The target is a SARP family transcriptional regulator from Actinoplanes sp., possibly a single domain of it, and the binder is a 70-residue miniprotein.

Target sequence: MVCSPRLRGCSWHRSARPTGGVWGLHPAVSLWVDVDHFEERAAQARTEERAGHTEAAVAAYEDLLGRYRGEFVVDGPYEEWAAPRRERLRLQHLDALDRLAQLHLDAGRCARAADLAQRLLAEDPCREHAHRLLMRCHSRRGLPHLALLQFRSCVRTLNRELRVEPAPETVALFRAIRRHDQV
Starting binder sequence: MPRYSFNYTGYDKDGKPVVEGVLTADVKEVLDAEEQLQLVDMGEALLKRELKDEFGVASVQINSIMLVNN

The two are predicted to dock like this:
């Protein structure tokens, strides 16, 4: 196999962190306030979304996600109390990313949707809807080969982590992209 | 310079995730389909070699792939 001239001399950069080794900079008190406020705003955003107020929902999710900058760790004796709340916050954060990404995609803002879906997959590689979002974004941006590579990543990740095949919806999307259908 | 960005997870020999991160590649021109596949394969191989001793990585999974505008 002959290596392309474009690939010779390419420069690589990587980051690496231990899986599950995220640490925060906020004290326990900050955690409690942020969780309650976050949950209230998440509920408000979902209400706007269900009412069909698309741009209000977008604004609410954007504001919510702009306030959440990562996980934080509480000291010592509060860990048993904090751990389930931290996990709940993490799941709500991922759900917000997912819903916002779909809203941006529906509005034709593919670059923003792709960025959000990539952030989602960094935290939850098995979230199949996020793989589909990226596949659609790549296809709409005129990058169908990246969309097909994303499908390959989806298949491999689901098999590795959960020992399952992609949902029929994901396979159908893959086939539509291969046929050059509008997705 | 076009930039390709990959999110990845590295797994130990038992299939347990042990490391995660971002790999970027700056290339001279936007790649065609076969070159993109070669780039992904090159990136996976590079990550396996670089992460083996420090994190005990035996395999790598690319979770997302992006072409970032230059």
């Amino acid at each position: 196999m002959v290596c392309s001239p474009r690939l010779r001399g390419c420069s690589w950069h990587r980051s690496a962190r231990p899986t599950g080794g995220v640490w925060g900079l906020h004290p326990a008190v900050s955690l409690w306030v942020d969780v309650d406020h976050f949950e209230e705003r998440a509920a408000q955003a979902r209400t706007e979304e269900r009412a069909g107020h698309t741009e209000a929902a977008v604004a609410a999710y954007e504001d919510l996600l702009g306030r959440y900058r990562g996980e934080f760790v509480v000291d010592g004796p509060y860990e048993e109390w904090a751990a389930p709340r931290r996990e709940r916050l993490r799941l709500q954060h991922l759900d917000a990313l997912d819903r916002l990404a779909q809203l941006h995609l529906d509005a034709g803002r593919c670059a923003r949707a792709a960025d959000l879906a990539q952030r989602l997959l960094a935290e939850d590689p098995c979230r199949e809807h996020a793989h589909r979002l990226l596949m659609r974004c790549h296809s709409r941006r005129g990058l169908p080969h990246l969309a097909l590579l994303q499908f390959r990543s989806c298949v491999r990740t689901l098999n590795r982590e959960l020992r399952v095949e992609p949902a029929p919806e994901t396979v159908a999307l893959f086939r539509a992209i291969r046929r050059h259908d509008q997705v | 310079m076009p930039r390709y960005s990959f999110n990845y997870t590295g797994y130990d020999k038992d299939g347990k995730p042990v490391v995660e991160g971002v790999l970027t590649a700056d290339v001279k021109e936007v790649l065609d389909a076969e070159e993109q596949l070669q780039l992904v394969d090159m990136g996976e191989a590079l990550l396996k070699r670089e992460l083996k001793d420090e994190f005990g990585v035996a395999s790598v999974q690319i979770n997302s792939i992006m072409l970032v505008n230059n």

Everything below, structures and outcomes alike, was computed from a model's view of the interface, and nothing was measured.

The first mutant carried two changes in the binder: Phe6Tyr in the first strand, which adds a hydroxyl to an aromatic ring, and Glu44Pro in the helix, which swaps an acid for a rigid ring. The starting design was the working design here, and the model could not place it reliably on the target, so neither old residue had contacts worth reading. The mutant was a poorer predicted binder, and its placement was just as uncertain. Proline tends to disrupt helices, which may have contributed. The start remained the working design.

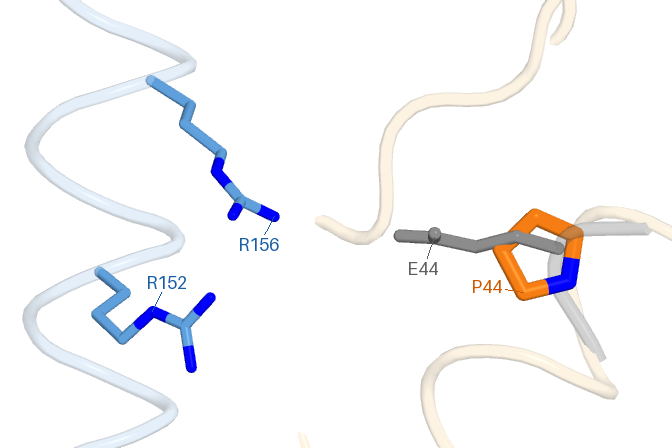
Close-up of Glu44Pro in the binder, old side chain gray and new one orange, with target residues Arg152 and Arg156 in blue. Throughout, dashed lines are the polar contacts of just the one model drawn; only those that persist from model to model count as bonds in the text.

The next mutant combined Tyr8Ser in the first strand, Glu35Thr in the helix and Leu67Arg in the third strand. Again the working design offered no trustworthy contacts for any of them. The mutant ranked lower, and no dependable pose appeared. Together the changes removed an aromatic ring, an acid and a greasy side chain, a broad loss of character that may have hurt, though nothing shows which mattered. The start was kept.

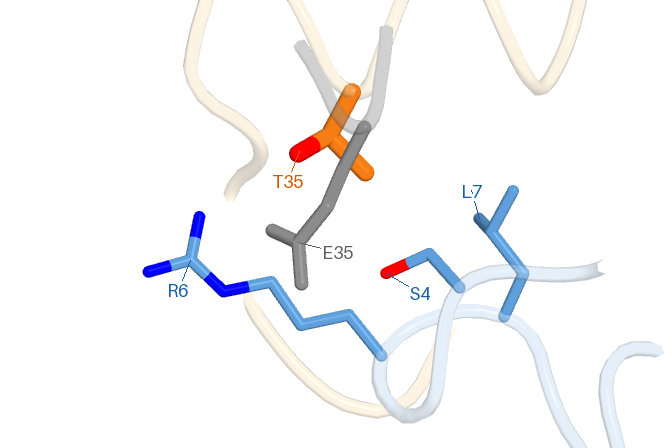
Close-up of Glu35Thr, with the old binder laid onto the new pose and target residues Ser4, Arg6 and Leu7 drawn.

Asn7Leu and Tyr8Ala came next, neighbors in the first strand. One replaced a polar amide with a hydrophobic chain, and the other cut a large aromatic down to a methyl group. What the old pair touched was unknown. The pair was predicted to be damaging, and the new residues could not be placed with confidence either. Losing both polarity and aromatic bulk is a possible reason. The working design did not change.

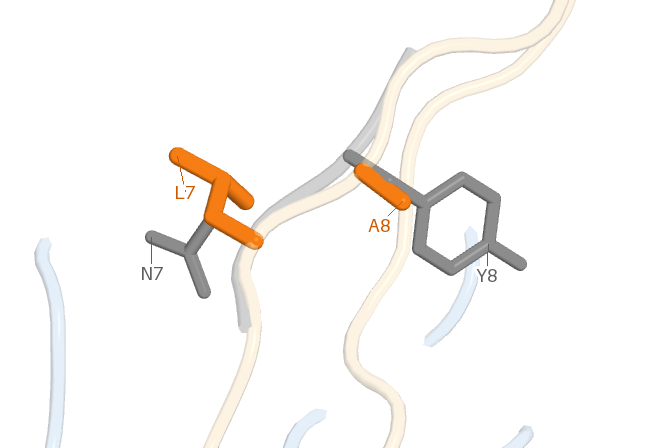
Close-up of Asn7Leu and Tyr8Ala, with the old binder laid onto the new pose and no target residue close enough to be drawn.

Another mutant paired Val19Asn in the second strand with Met66Ile in the third. The first put a polar amide where a hydrophobic side chain had been, while the second kept a hydrophobic one but changed its shape. Neither original residue had a reliable partner on the target. The modelled interface deteriorated and stayed unresolved. The polar swap at 19 is the more drastic of the two, but the mutant cannot separate them. The start stayed in place.

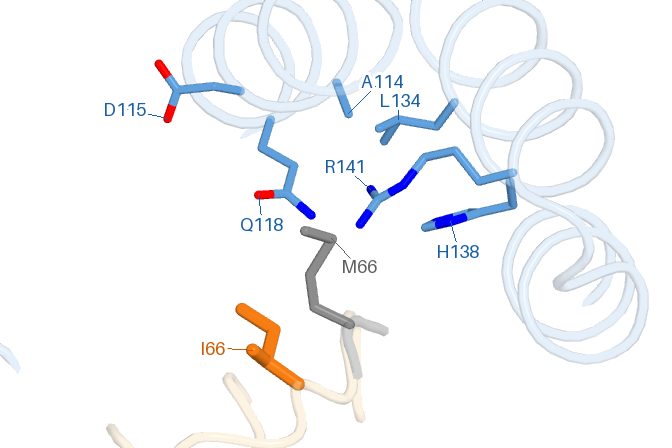
Close-up of Met66Ile, with target residues Gln118, Leu134, His138 and Arg141 among those drawn.

Val19Phe then tested a much larger side chain at the same second-strand position, alongside Leu23Val, a slightly smaller one further along that strand. The contacts of the old residues were still unreadable. This mutant was also a poorer predicted binder, with no clear pose to explain why. The bulk of phenylalanine may have been hard to fit. The working design was still the start.

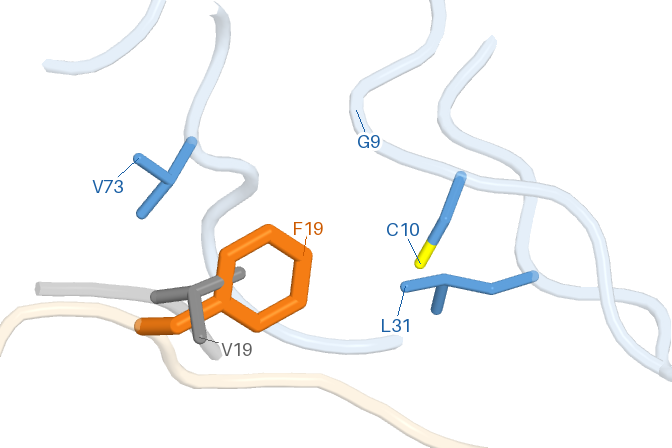
Close-up of Val19Phe, with the old binder laid onto the new pose and target residues Gly9, Cys10, Leu31 and Val73 drawn.

In the same strand, Val18Ile added one carbon and Gly21Arg put a long, charged side chain where there had been none. No contacts could be assigned to the originals. The mutant ranked lower, again without a settled pose. The target is rich in arginine, so another positive charge may have been unwelcome. Neither change was carried forward.

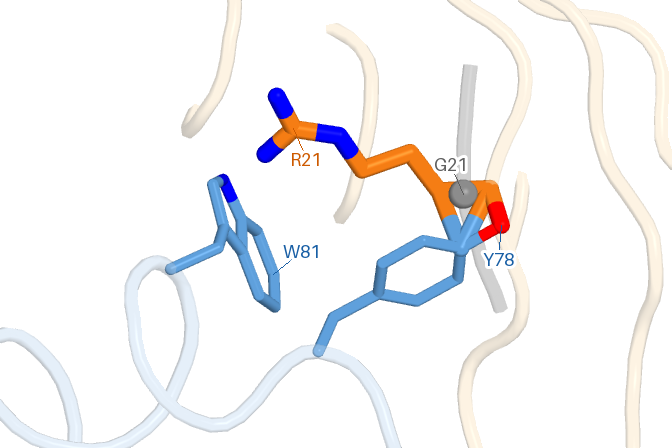
Close-up of Gly21Arg, with the old binder laid onto the new pose and target residues Tyr78 and Trp81 drawn.

Pro17Glu, in the loop before the second strand, was joined by Gln36Tyr in the helix. The first exchanged a rigid residue for a flexible acid, and the second an amide for a large aromatic. The working design gave no firm view of either site. The combination was predicted to be damaging. With no dependable contacts before or after, the cause is open. The start was retained.

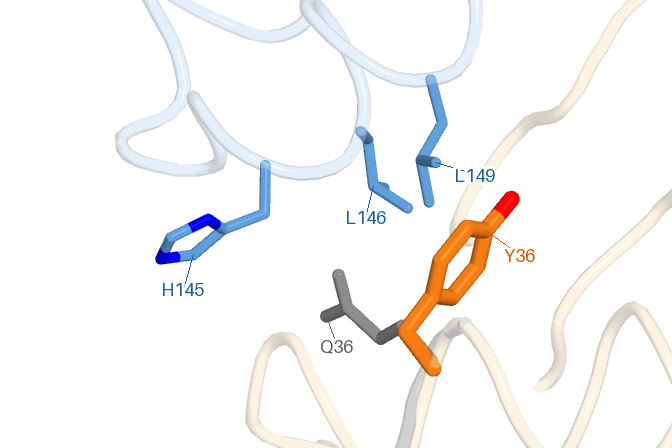
Close-up of Gln36Tyr, with target residues His145, Leu146 and Leu149 drawn.

A triple mutant brought Tyr8Ile in the first strand, Val27Ile in a loop and Glu35Ile in the helix. All three new side chains were the same branched hydrophobic one, and the old ones had no trusted contacts. It proved a poorer predicted binder, still without a clear pose. Trading away both an aromatic ring and an acid may have cost more than the added grease returned. The working design held.

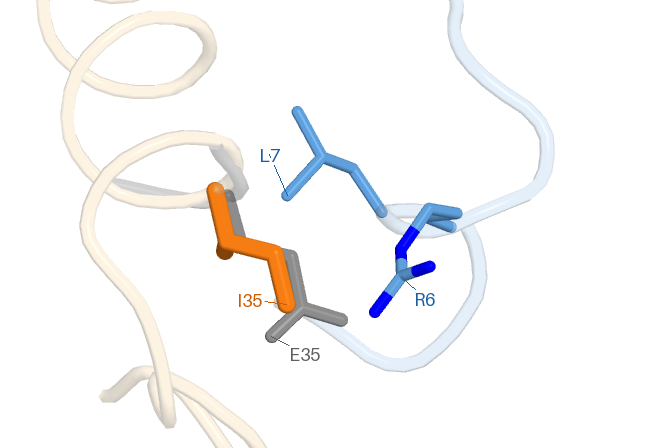
Close-up of Glu35Ile, with the old binder laid onto the new pose and target residues Arg6 and Leu7 drawn.

Tyr8Val, Glu20Asp and Ile65Leu followed, one in each of the three strands. The last two were gentle: the acid kept its charge but became shorter, and isoleucine became its isomer. As before, the starting contacts were unknown. The mutant ranked lower, and its pose was no clearer. Tyr8Val was the largest change in character and a fair suspect, but not a proven one. The start went forward unchanged.

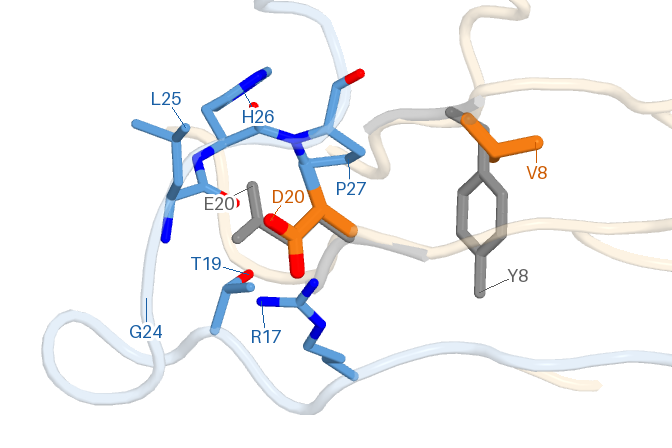
Close-up of Glu20Asp and Tyr8Val, with the old binder laid onto the new pose and target residues Arg17, Thr19 and His26 among those drawn.

Gly43Ala in the helix and Met66Ala in the third strand made up the next mutant. One added a methyl group, and the other trimmed a long side chain to the same small size. Neither original had a reliable contact. The modelled interface improved greatly, and a confident pose emerged. Ala43 now rested against the target's Trp12, and Ala66 lay against its Gln118. Alanine favors helices more than glycine does, and a smaller residue at 66 may have let the strand sit closer, but the two effects were not separated. This mutant became the working design.

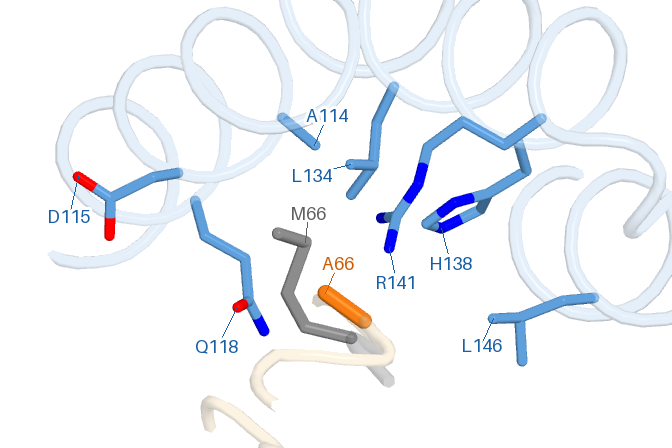
Close-up of Met66Ala, with target residues Gln118, Leu134, His138 and Arg141 among those drawn.

With contacts now readable, Glu20Lys, Gly21Pro and Phe55Tyr were made together. In the second strand, Glu20 formed a salt bridge with the target's Arg17 and paired with it backbone to backbone, while Gly21 only grazed Ser15 and Ala16. Phe55, in a loop, sat against Ala16 and Pro18. The result was a far poorer predicted binder, and the confident pose vanished. Proline cannot donate a backbone hydrogen bond and often disturbs strands, so it is a plausible culprit, though the loss of the salt bridge could also have counted. The working design was unchanged.

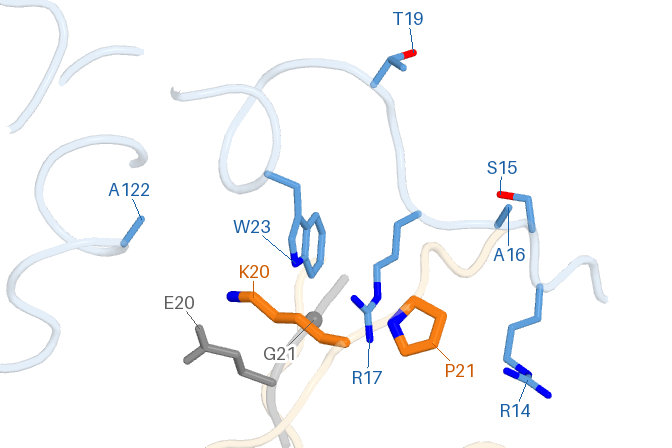
Close-up of Glu20Lys and Gly21Pro, with target residues Ser15, Ala16, Arg17 and Thr19 among those drawn.

Leu51Phe, near the end of the helix, was combined with Phe55Tyr. Leu51 lay against the target's Arg14, and Phe55 again covered Ala16 and Pro18. This mutant ranked lower. Phe51 kept Arg14 and also reached Ala16, whereas Tyr55 kept only Pro18. A more polar ring may suit this small hydrophobic patch less well, but the contacts do not settle which change was at fault. Neither was kept.

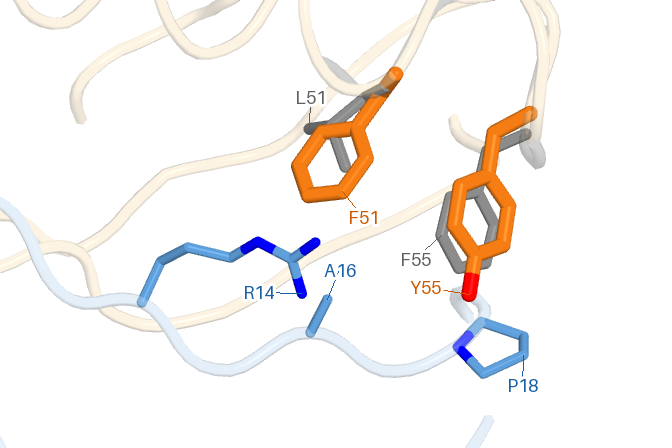
Close-up of Leu51Phe and Phe55Tyr, with target residues Arg14, Ala16 and Pro18 drawn.

Glu20Lys returned with Ala25Val, in the same strand, and Glu50Asp in the helix. Before the change, Glu20 bridged to the target's Arg17, Ala25 touched Trp12, and Glu50 made a salt bridge with Arg14. The set was predicted to be strongly advantageous. Lys20 gave up the salt bridge but kept the backbone pairing with Arg17, rested on Thr19, and its side chain hydrogen-bonded to the backbone of Ala122 and Glu123. Val25 covered Cys10 as well as Trp12, and Asp50 preserved the bridge to Arg14. Elsewhere, the binder's Asn7 gained a hydrogen bond to Gln118, while Met42 lost its contact with Cys3. Lysine's reach and valine's extra bulk may both have helped, but the gain belongs to the set. All three changes entered the working design.

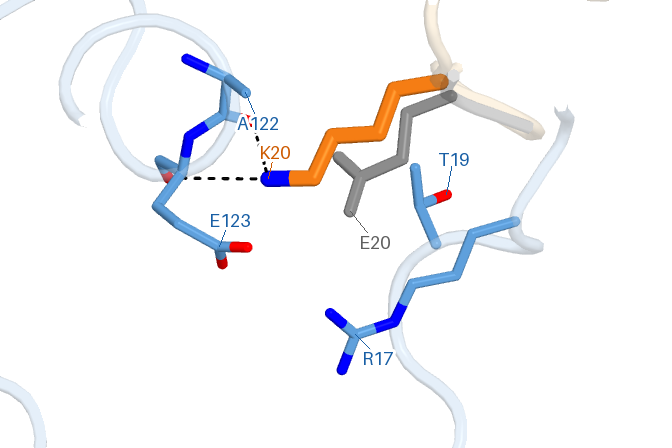
Close-up of Glu20Lys, with target residues Arg17, Thr19, Ala122 and Glu123 drawn.

Two helix positions changed next, Gln36Tyr and Gln38Asp. Gln36 made only light contact with the target's His145, Leu146 and Leu149. Gln38 was busier: its side chain hydrogen-bonded to the backbone of Ser4 and lay against Leu7. The mutant was a far poorer predicted binder, and no confident pose survived. Aspartate is shorter than glutamine and charged, so it may not have replaced those contacts, though the bulky tyrosine could equally have interfered. The working design stood.

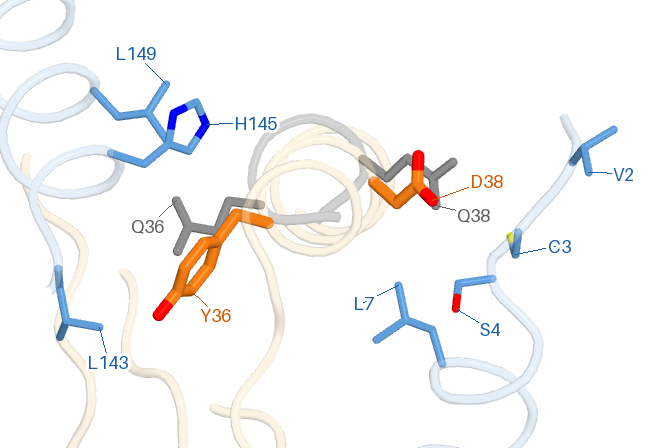
Close-up of Gln38Asp and Gln36Tyr, with target residues Ser4, Leu7, His145 and Leu149 among those drawn.

Val30Glu, in the loop before the helix, and Leu46Lys, in the helix, were then made together. Val30 brushed the target's Arg6 and Leu143, and Leu46 sat against Trp12. The mutant was a better predicted binder. Glu30 stayed only lightly in touch with Arg6 and let go of Leu143, while Lys46 still covered Trp12. Ile65 also gained a contact with Leu149. An acid near Arg6 is a reasonable match of charge, but no salt bridge was seen, so the reason remains tentative. Both changes were carried forward.

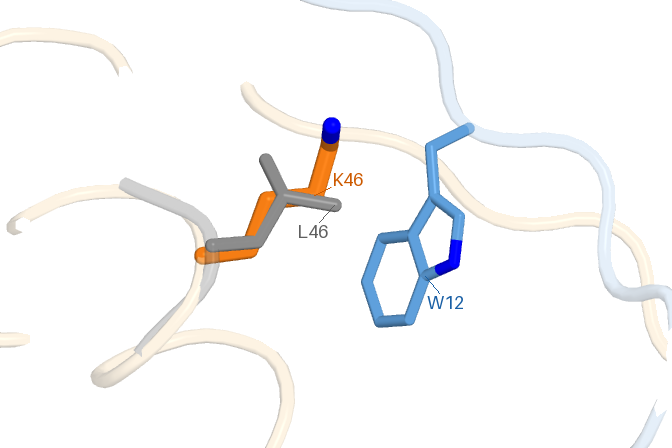
Close-up of Leu46Lys, with target residue Trp12 drawn.

That mutant was the best design overall, predicted to bind far better than the start. It differs from it by Lys20, Val25, Glu30, Ala43, Lys46, Asp50 and Ala66.

Final binder sequence: MPRYSFNYTGYDKDGKPVVKGVLTVDVKEELDAEEQLQLVDMAEAKLKRDLKDEFGVASVQINSIALVNN

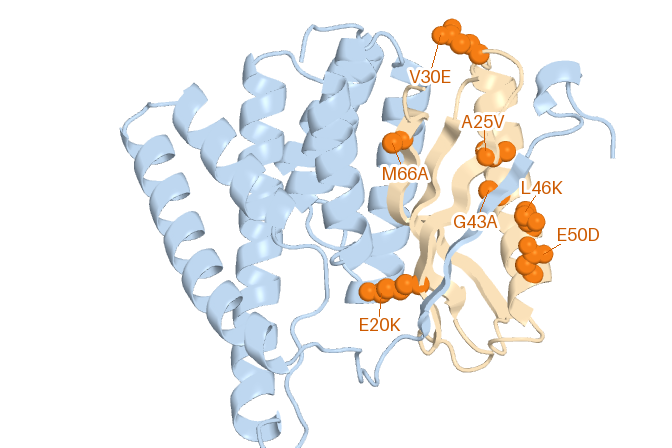
The whole final complex, with the target pale blue, the binder pale orange, and the side chains that differ from the start shown as orange spheres.

What the predictions favor for this target is, first, a clean strand to pair with its residues 11 to 19. Binder positions 18, 20, 22, 24 and 26 do this through their backbones, so proline is best avoided there; Gly21Pro and Gly21Arg both appeared in poorer mutants. Lysine at 20 and valine at 25 belong to a favorable set, although lysine also appeared in the failed mutant with Pro21.

The helix needs hydrophobic contact with the target's Leu7 and Trp12, supplied by Leu39 and Met42, with small Ala43 and the long chain of Lys46 also against Trp12. Glu35 suits Arg6 and Ser4, and both of its replacements came in poorer mutants. Gln38 is worth keeping for Ser4 and Leu7, and tyrosine at 36 is a risk, having featured in two failures.

In the outer strands, Tyr8 meets Arg14 and Ser15, and all four of its non-aromatic replacements came in poorer mutants. Asn7 and Ser64 offer polar groups to Gln118, beside a small residue at 66, while Ile65 covers Leu146 and Leu149. Phe55 seems better than tyrosine against Ala16 and Pro18. Since every mutant combined changes, these are preferences to test singly, not settled rules.